# Antibody Fv design against a spider Apple domain-containing protein

The target was an Apple domain-containing protein from Araneoidea, possibly a single domain of it.

Target sequence: MSGNCTNGRVTFERTPGLRLPSEELDQFGPLEFLSKTAPTACYRKCLESDYCEGYFIDHVDQKCILVRKDSQSMPLEGPLQHSSAWSYHRKICLDGKRITRT

Starting Fv, numbered sequentially along VH and VL: VH: QVQLQQSGAELVRPGTSVKMSCKAAGYTSTIKSMGWIKQRPGHGLEWIGDIDLRTLTINYNEKFKVKATLTADTSSVTAYMQLSSLTSEDSAIYYCTRVSMNLFTYWGQGTLVTVSA VL: DIVMTQSPSSLAMSVGQKVTLSCKSSQSLFDSKINANLLAWYQQKPGQSPKMLVYFADDRASGVPDRFIGSGSGTDFTLTISSVQAEDLADYFCQQALQPPLTFGAGTKLELK

All structures and binding outcomes here were predicted computationally, and none was measured in an experiment.

## Trial 1

The substitutions were VH T30→R and T105→D, with VL D58→S and D59→L. VH T30 hydrogen-bonded to target E24, and VH T105 lay against target E23. Both VL aspartates, in CDR-L2, formed salt bridges with target K63.

The variant scored below the parent sequence, still the starting design, and could not be placed reliably on the target. An aspartate beside target E23 may have caused charge repulsion.

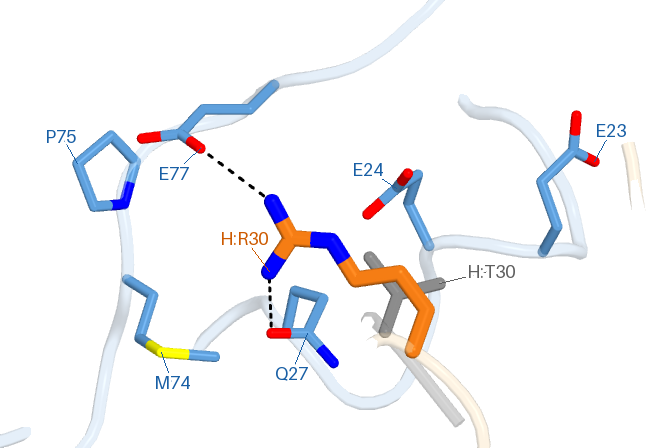
VH T30→R near target E23, E24 and Q27, with the old side chain gray, the new one orange and target residues blue. Dashes in these pictures mark polar contacts in a single prediction; only those that persist from model to model count as bonds in the text.

## Trial 2

VH Y27→I and VL Y55→I replaced two tyrosines. The first, in CDR-H1, rested on target G78 and P79; the second, a framework residue, contacted target S22, L25 and F33.

Predicted affinity was lower, and the binding geometry was uncertain. Isoleucine keeps hydrophobicity but lacks a flat ring, which either site may have needed.

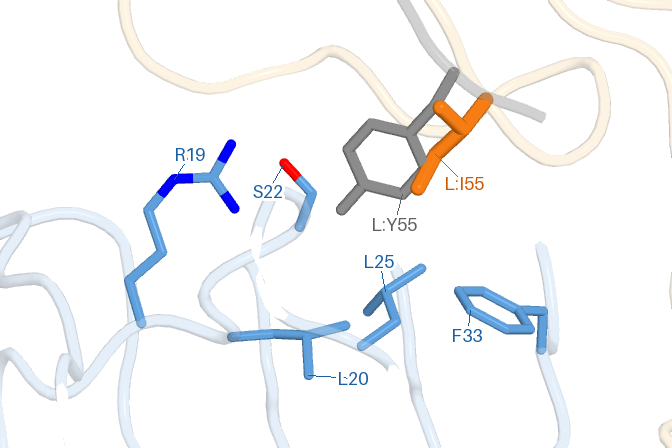
VL Y55→I with target R19, L20, S22, L25 and F33.

## Trial 3

This trial combined VH R98→G and T105→I with VL D59→S and A61→F. VH R98, in CDR-H3, formed salt bridges with target E24 and D26, while VH T105 touched target E23. VL D59 contacted target F33 and K63, and VL A61 grazed target S22.

The set was predicted to be deleterious and yielded no dependable complex. Removing a positive charge from an acidic loop's surroundings was one plausible cost.

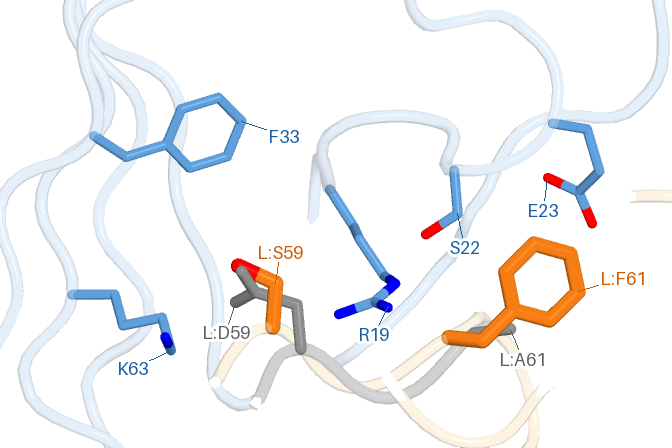
VL D59→S and A61→F with target S22, F33 and K63.

## Trial 4

VH Y106→W enlarged a ring lying against target E23. VL S62→G removed a side chain from a residue hydrogen-bonded to target S22 and Q81.

The result was a predicted loss, with the Fv's position unresolved. Crowding by tryptophan or loss of the serine hydroxyl could have been responsible.

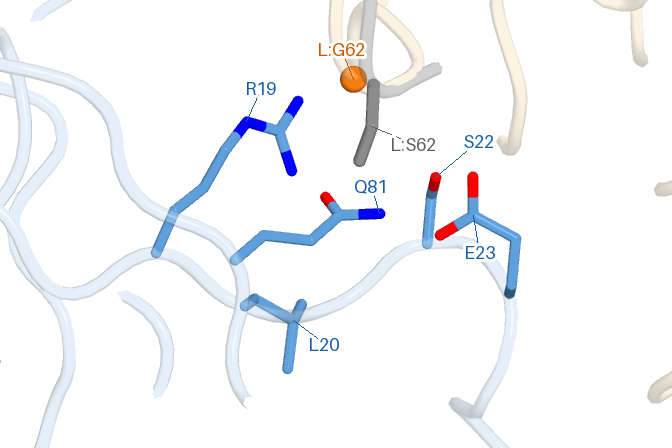
VL S62→G with target R19, S22 and Q81.

## Trial 5

VH Y27→T shortened the residue covering target G78 and P79, and VH T105→I removed a hydroxyl beside target E23.

The pair was predicted to destabilize the complex, and no clear binding mode emerged. Threonine probably covered less of the target loop, while isoleucine offered no polar partner for the glutamate.

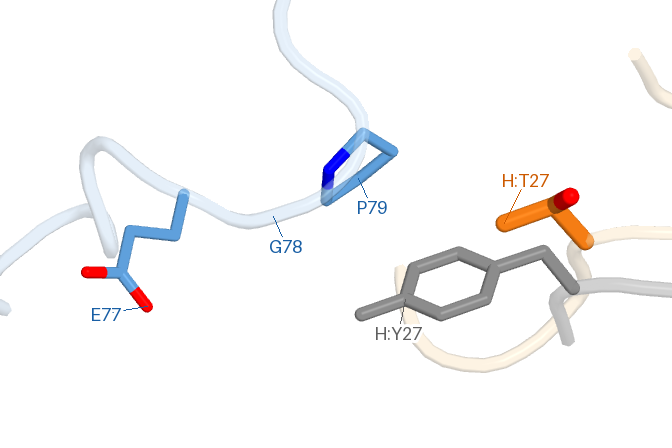
VH Y27→T with target E77, G78 and P79.

## Trial 6

VH Y27→F kept the ring over target G78 and P79 but dropped its hydroxyl. VH S100→N altered a CDR-H3 residue hydrogen-bonded to the backbone of target L25 and D26.

This variant scored below the parent sequence and lacked a trustworthy pose. Asparagine may have been too long for that backbone contact, or the tyrosine hydroxyl may have mattered.

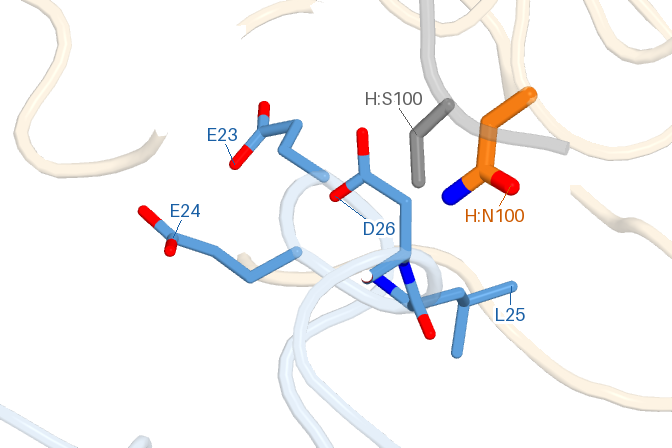
VH S100→N with target E24, L25 and D26.

## Trial 7

Both substitutions fell in CDR-H1: VH Y27→L, facing target G78 and P79, and VH T30→S, where threonine contacted target E24 and Q27.

Predicted affinity was again lower, with no reliable placement. Isoleucine, threonine, phenylalanine and leucine had now each accompanied a predicted loss at VH 27. That suggested a preference for tyrosine, although none was tried alone.

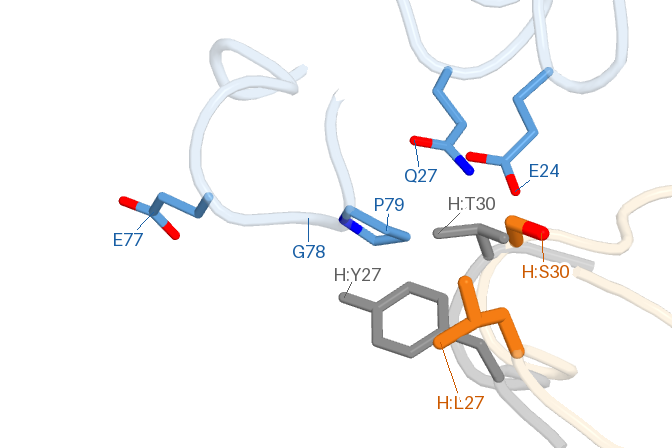
VH T30→S and Y27→L with target E24, Q27, G78 and P79.

## Trial 8

VH R54→L changed a CDR-H2 residue with no persistent target contact. VL R60→I replaced an arginine that formed a salt bridge with target D61 and, through its backbone, a hydrogen bond with target R19.

The substitutions brought a predicted loss and an ill-defined complex. Isoleucine cannot pair with aspartate, and removing two positive charges may also have reduced attraction to this largely acidic site.

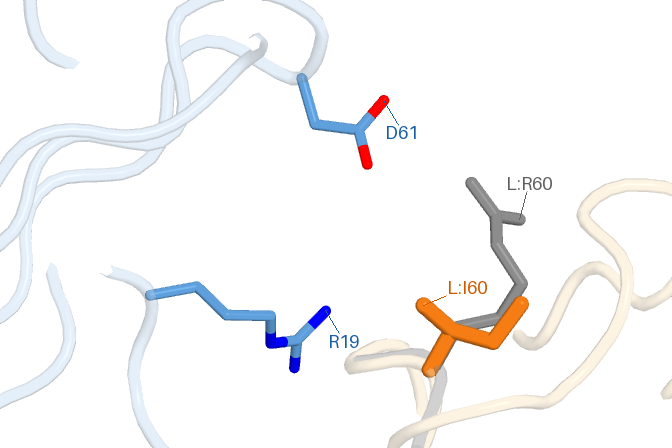
VL R60→I, overlaid on the parent sequence's pose, with target R19 and D61.

## Trial 9

VH R98→H altered the salt-bridge partner of target E24 and D26. VL S62→L put a hydrophobic side chain where serine hydrogen-bonded to target S22 and Q81.

Together they were predicted to be deleterious, and the model settled on no convincing arrangement. Histidine is shorter than arginine and mostly uncharged at neutral pH, so it was probably a poor stand-in.

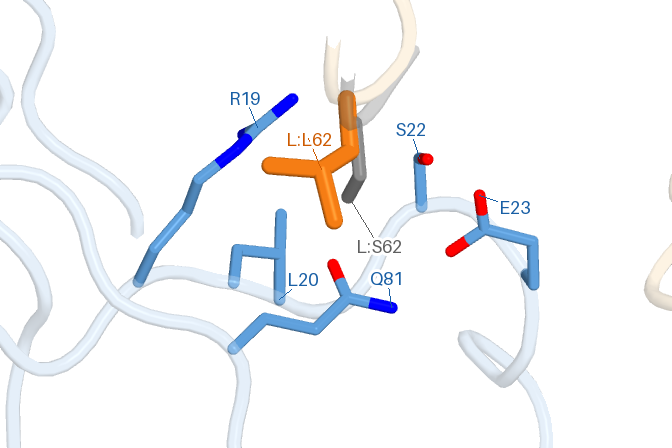
VL S62→L with target R19, S22 and Q81.

## Trial 10

VH S100→T and L103→F added bulk to CDR-H3. The serine bonded to the backbone of target L25 and D26, and the leucine only brushed target L25.

The variant scored below the parent sequence, its orientation uncertain. Space beside this target loop may have been limited. The starting design remained the parent sequence.

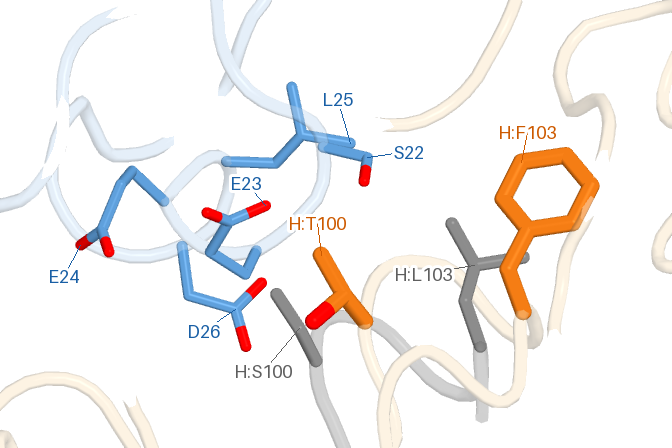
VH S100→T and L103→F with target E24, L25 and D26.

## Trial 11

Four VL substitutions were combined: F30→L, I34→K, D58→S and D59→L. In CDR-L1, VL F30 had no lasting target contact, while VL I34 touched target L31 and shared a backbone hydrogen bond with target F33. Both aspartates paired with target K63, and VL D59 also touched target F33.

Predicted affinity was higher, and this variant became the parent sequence. VL L59 nestled against target F33, K63 and W86, and VL S58 hydrogen-bonded to target K63. VL K34 kept the backbone bond but lost contact with target L31.

Hydrophobic burial plausibly outweighed the lost salt bridges. The same CDR-L2 pair had appeared in trial 1, so the accompanying substitutions evidently mattered.

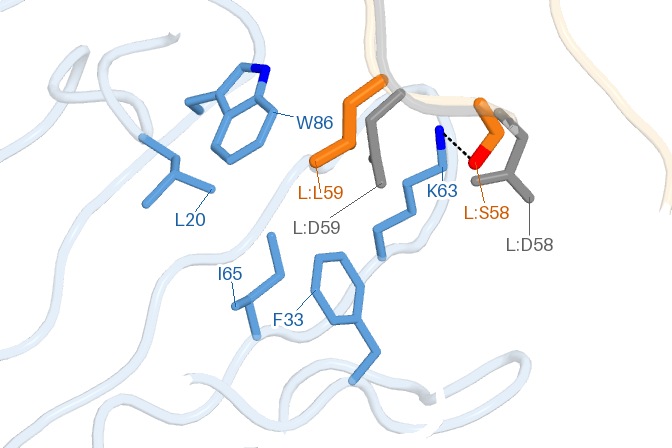
VL D59→L and D58→S with target F33, K63 and W86.

## Trial 12

VL A36→P changed a residue lying against target F33, and VL R60→K shortened the salt-bridge partner of target D61.

A large predicted loss followed, with no well-defined complex. Proline may have distorted CDR-L1, or lysine may have lacked arginine's reach and hydrogen-bonding geometry.

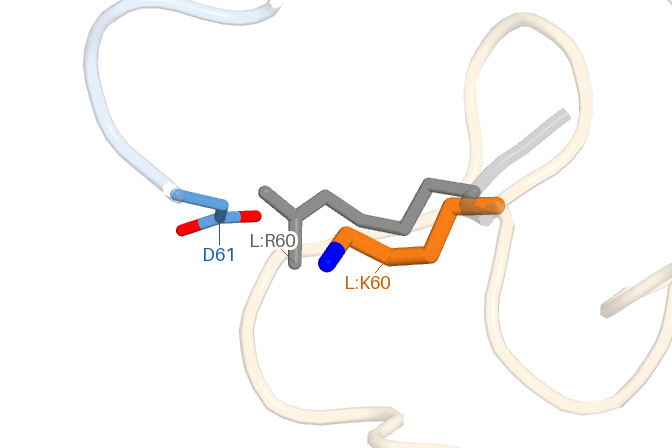
VL R60→K with target D61.

## Trial 13

VH L53→F changed a CDR-H2 residue with no regular target contact. VL K34→I restored the original residue where lysine made only a backbone bond to target F33.

The variant scored far above the parent sequence and replaced it. VL I34 regained contact with target L31, a natural hydrophobic partner. VH F53 stayed off the target, but VH K32 gained salt bridges to target E24 and D26, while VH S100 lost its bonds to target D26. The restored packing, an indirect shift of the VH loops, or both could explain the gain.

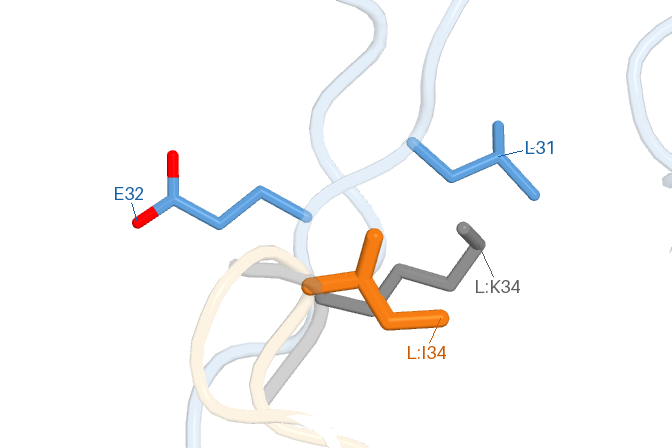
VL K34→I with target L31 and E32.

## Trial 14

VH T30→S trimmed a residue now only skimming target E24 and L76 through P79. VL L59→D returned a charge to the position against target F33, K63 and W86.

Predicted affinity was much lower, and the pose became unreliable. Aspartate probably suited the aromatic patch poorly, although VH T30→S had also featured in the predicted loss of trial 7.

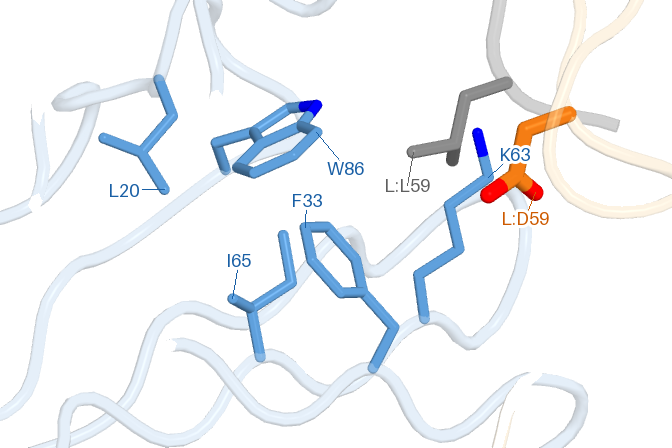
VL L59→D with target F33, K63 and W86.

## Trial 15

VH L103→I reshaped a side chain touching target L25. VL Y55→F removed the hydroxyl from a residue that hydrogen-bonded to target R19 and lay against target S22 and L25.

The pair was predicted to be beneficial and was carried into the parent sequence. VH I103 still touched target L25. VL F55 gave up the hydrogen bond and added contact with target L20, while neighboring VL F56 gained contacts with target L25 and L31. A less polar ring may have fitted these leucines better, but neither substitution was isolated.

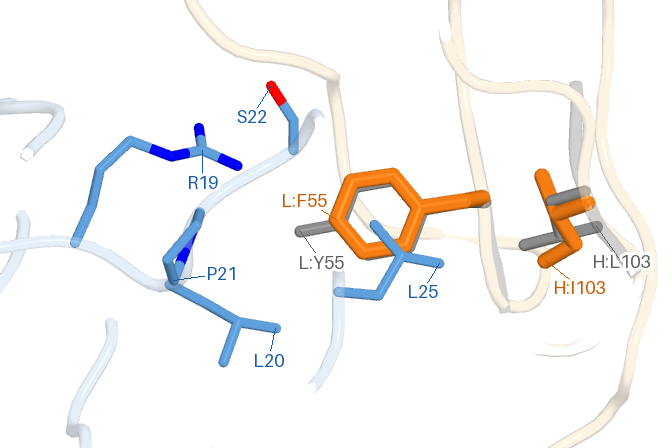
VL Y55→F and VH L103→I with target R19, L20, S22 and L25.

## Trial 16

VH R98→Y replaced an arginine now forming salt bridges with target E23 and E24. VL A36→N enlarged the small residue against target F33.

The substitutions were predicted to destabilize the complex strongly. VH Y98 still touched both glutamates, but without charge pairing. VL N36 remained against target F33, whereas VL N35 lost its packing there. Like the glycine and histidine variants, this suggested that VH 98 needed a positive charge.

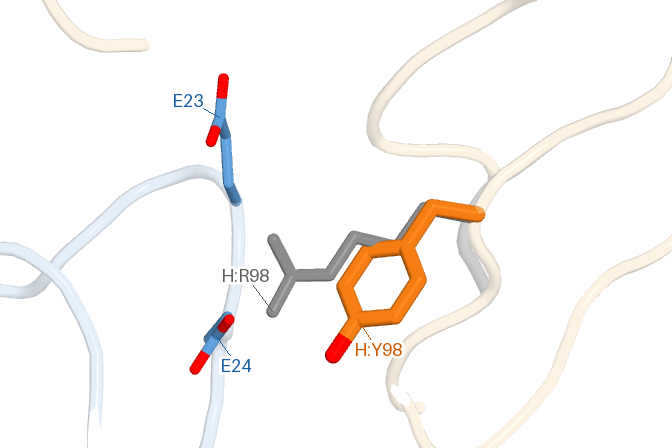
VH R98→Y with target E23 and E24.

## Trial 17

VH Y27→S removed a ring that covered target E77, G78 and P79, along with its hydrogen bond to the target E77 backbone. VL S62→E enlarged a residue contacting target R19, S22 and Q81.

This variant scored far below the parent sequence. VH S27 lost steady contact with the target, and VH K32 lost its salt bridge to target D26. VL E62 kept the backbone bond to target S22 and added a hydrogen bond to target Q81, making the missing tyrosine the likelier cause.

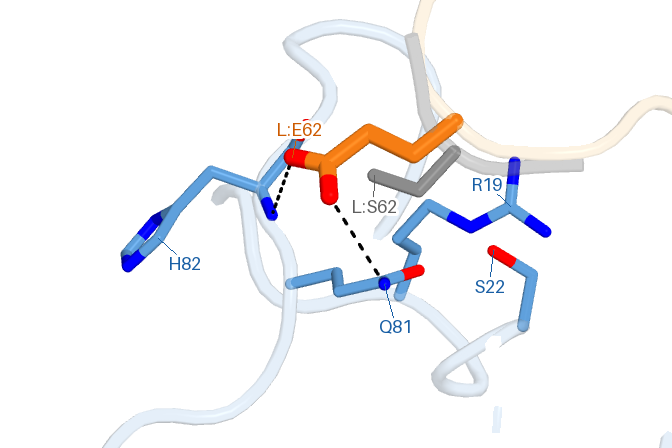
VL S62→E with target R19, S22 and Q81.

## Trial 18

VH K32→V replaced a lysine that touched target E24 and paired with target D26. VL L59→T shortened the residue against target F33, K63 and W86.

The outcome was a large predicted loss. VH V32 scarcely reached target D26, and VL T59 retained only target W86. Both the lost charge pair and the reduced hydrophobic cover probably contributed.

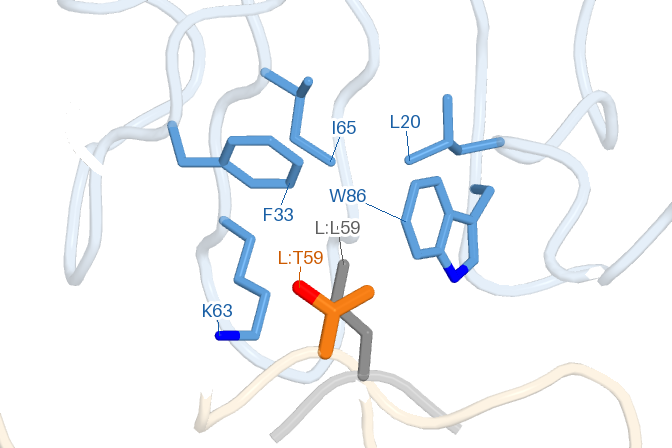
VL L59→T with target F33, K63 and W86.

## The resulting design

The overall best came from trial 15. It scored far above the starting design and had a confidently predicted interface. It carried VH L53→F and L103→I, with VL F30→L, Y55→F, D58→S and D59→L.

Its sequence: VH: QVQLQQSGAELVRPGTSVKMSCKAAGYTSTIKSMGWIKQRPGHGLEWIGDIDFRTLTINYNEKFKVKATLTADTSSVTAYMQLSSLTSEDSAIYYCTRVSMNIFTYWGQGTLVTVSA VL: DIVMTQSPSSLAMSVGQKVTLSCKSSQSLLDSKINANLLAWYQQKPGQSPKMLVFFASLRASGVPDRFIGSGSGTDFTLTISSVQAEDLADYFCQQALQPPLTFGAGTKLELK

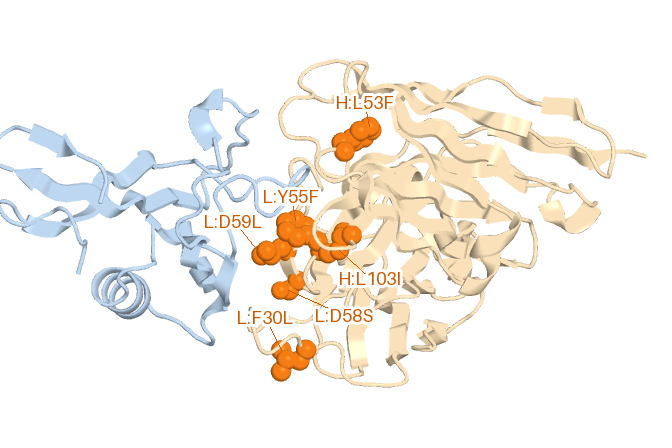
The whole final complex, with the target pale blue, the binder pale orange and side chains differing from the start as orange spheres.

## What the predictions favored

Because every trial combined substitutions, these preferences were inferred from patterns. The acidic target loop of E23, E24 and D26 favored positive charge at VH K32 and R98, with a small hydroxyl at VH S100. VH Y27 supplied a ring and a hydrogen bond to target E77 through P79, and VL R60 paired with target D61.

The hydrophobic surface of target L20, L25, L31, F33 and W86 favored aliphatic side chains at VH I103, VL I34 and VL L59, and aromatic rings at VL F55 and F56. Small residues suited the tighter or more polar spots: VL A36 against target F33, VL S58 beside target K63, and VL S62 near target S22 and Q81.

The predictions argued against replacing VH Y27, neutralizing VH K32 or R98, changing VL R60 even to lysine, enlarging VH S100 or VL A36, and putting short polar side chains at VL 59.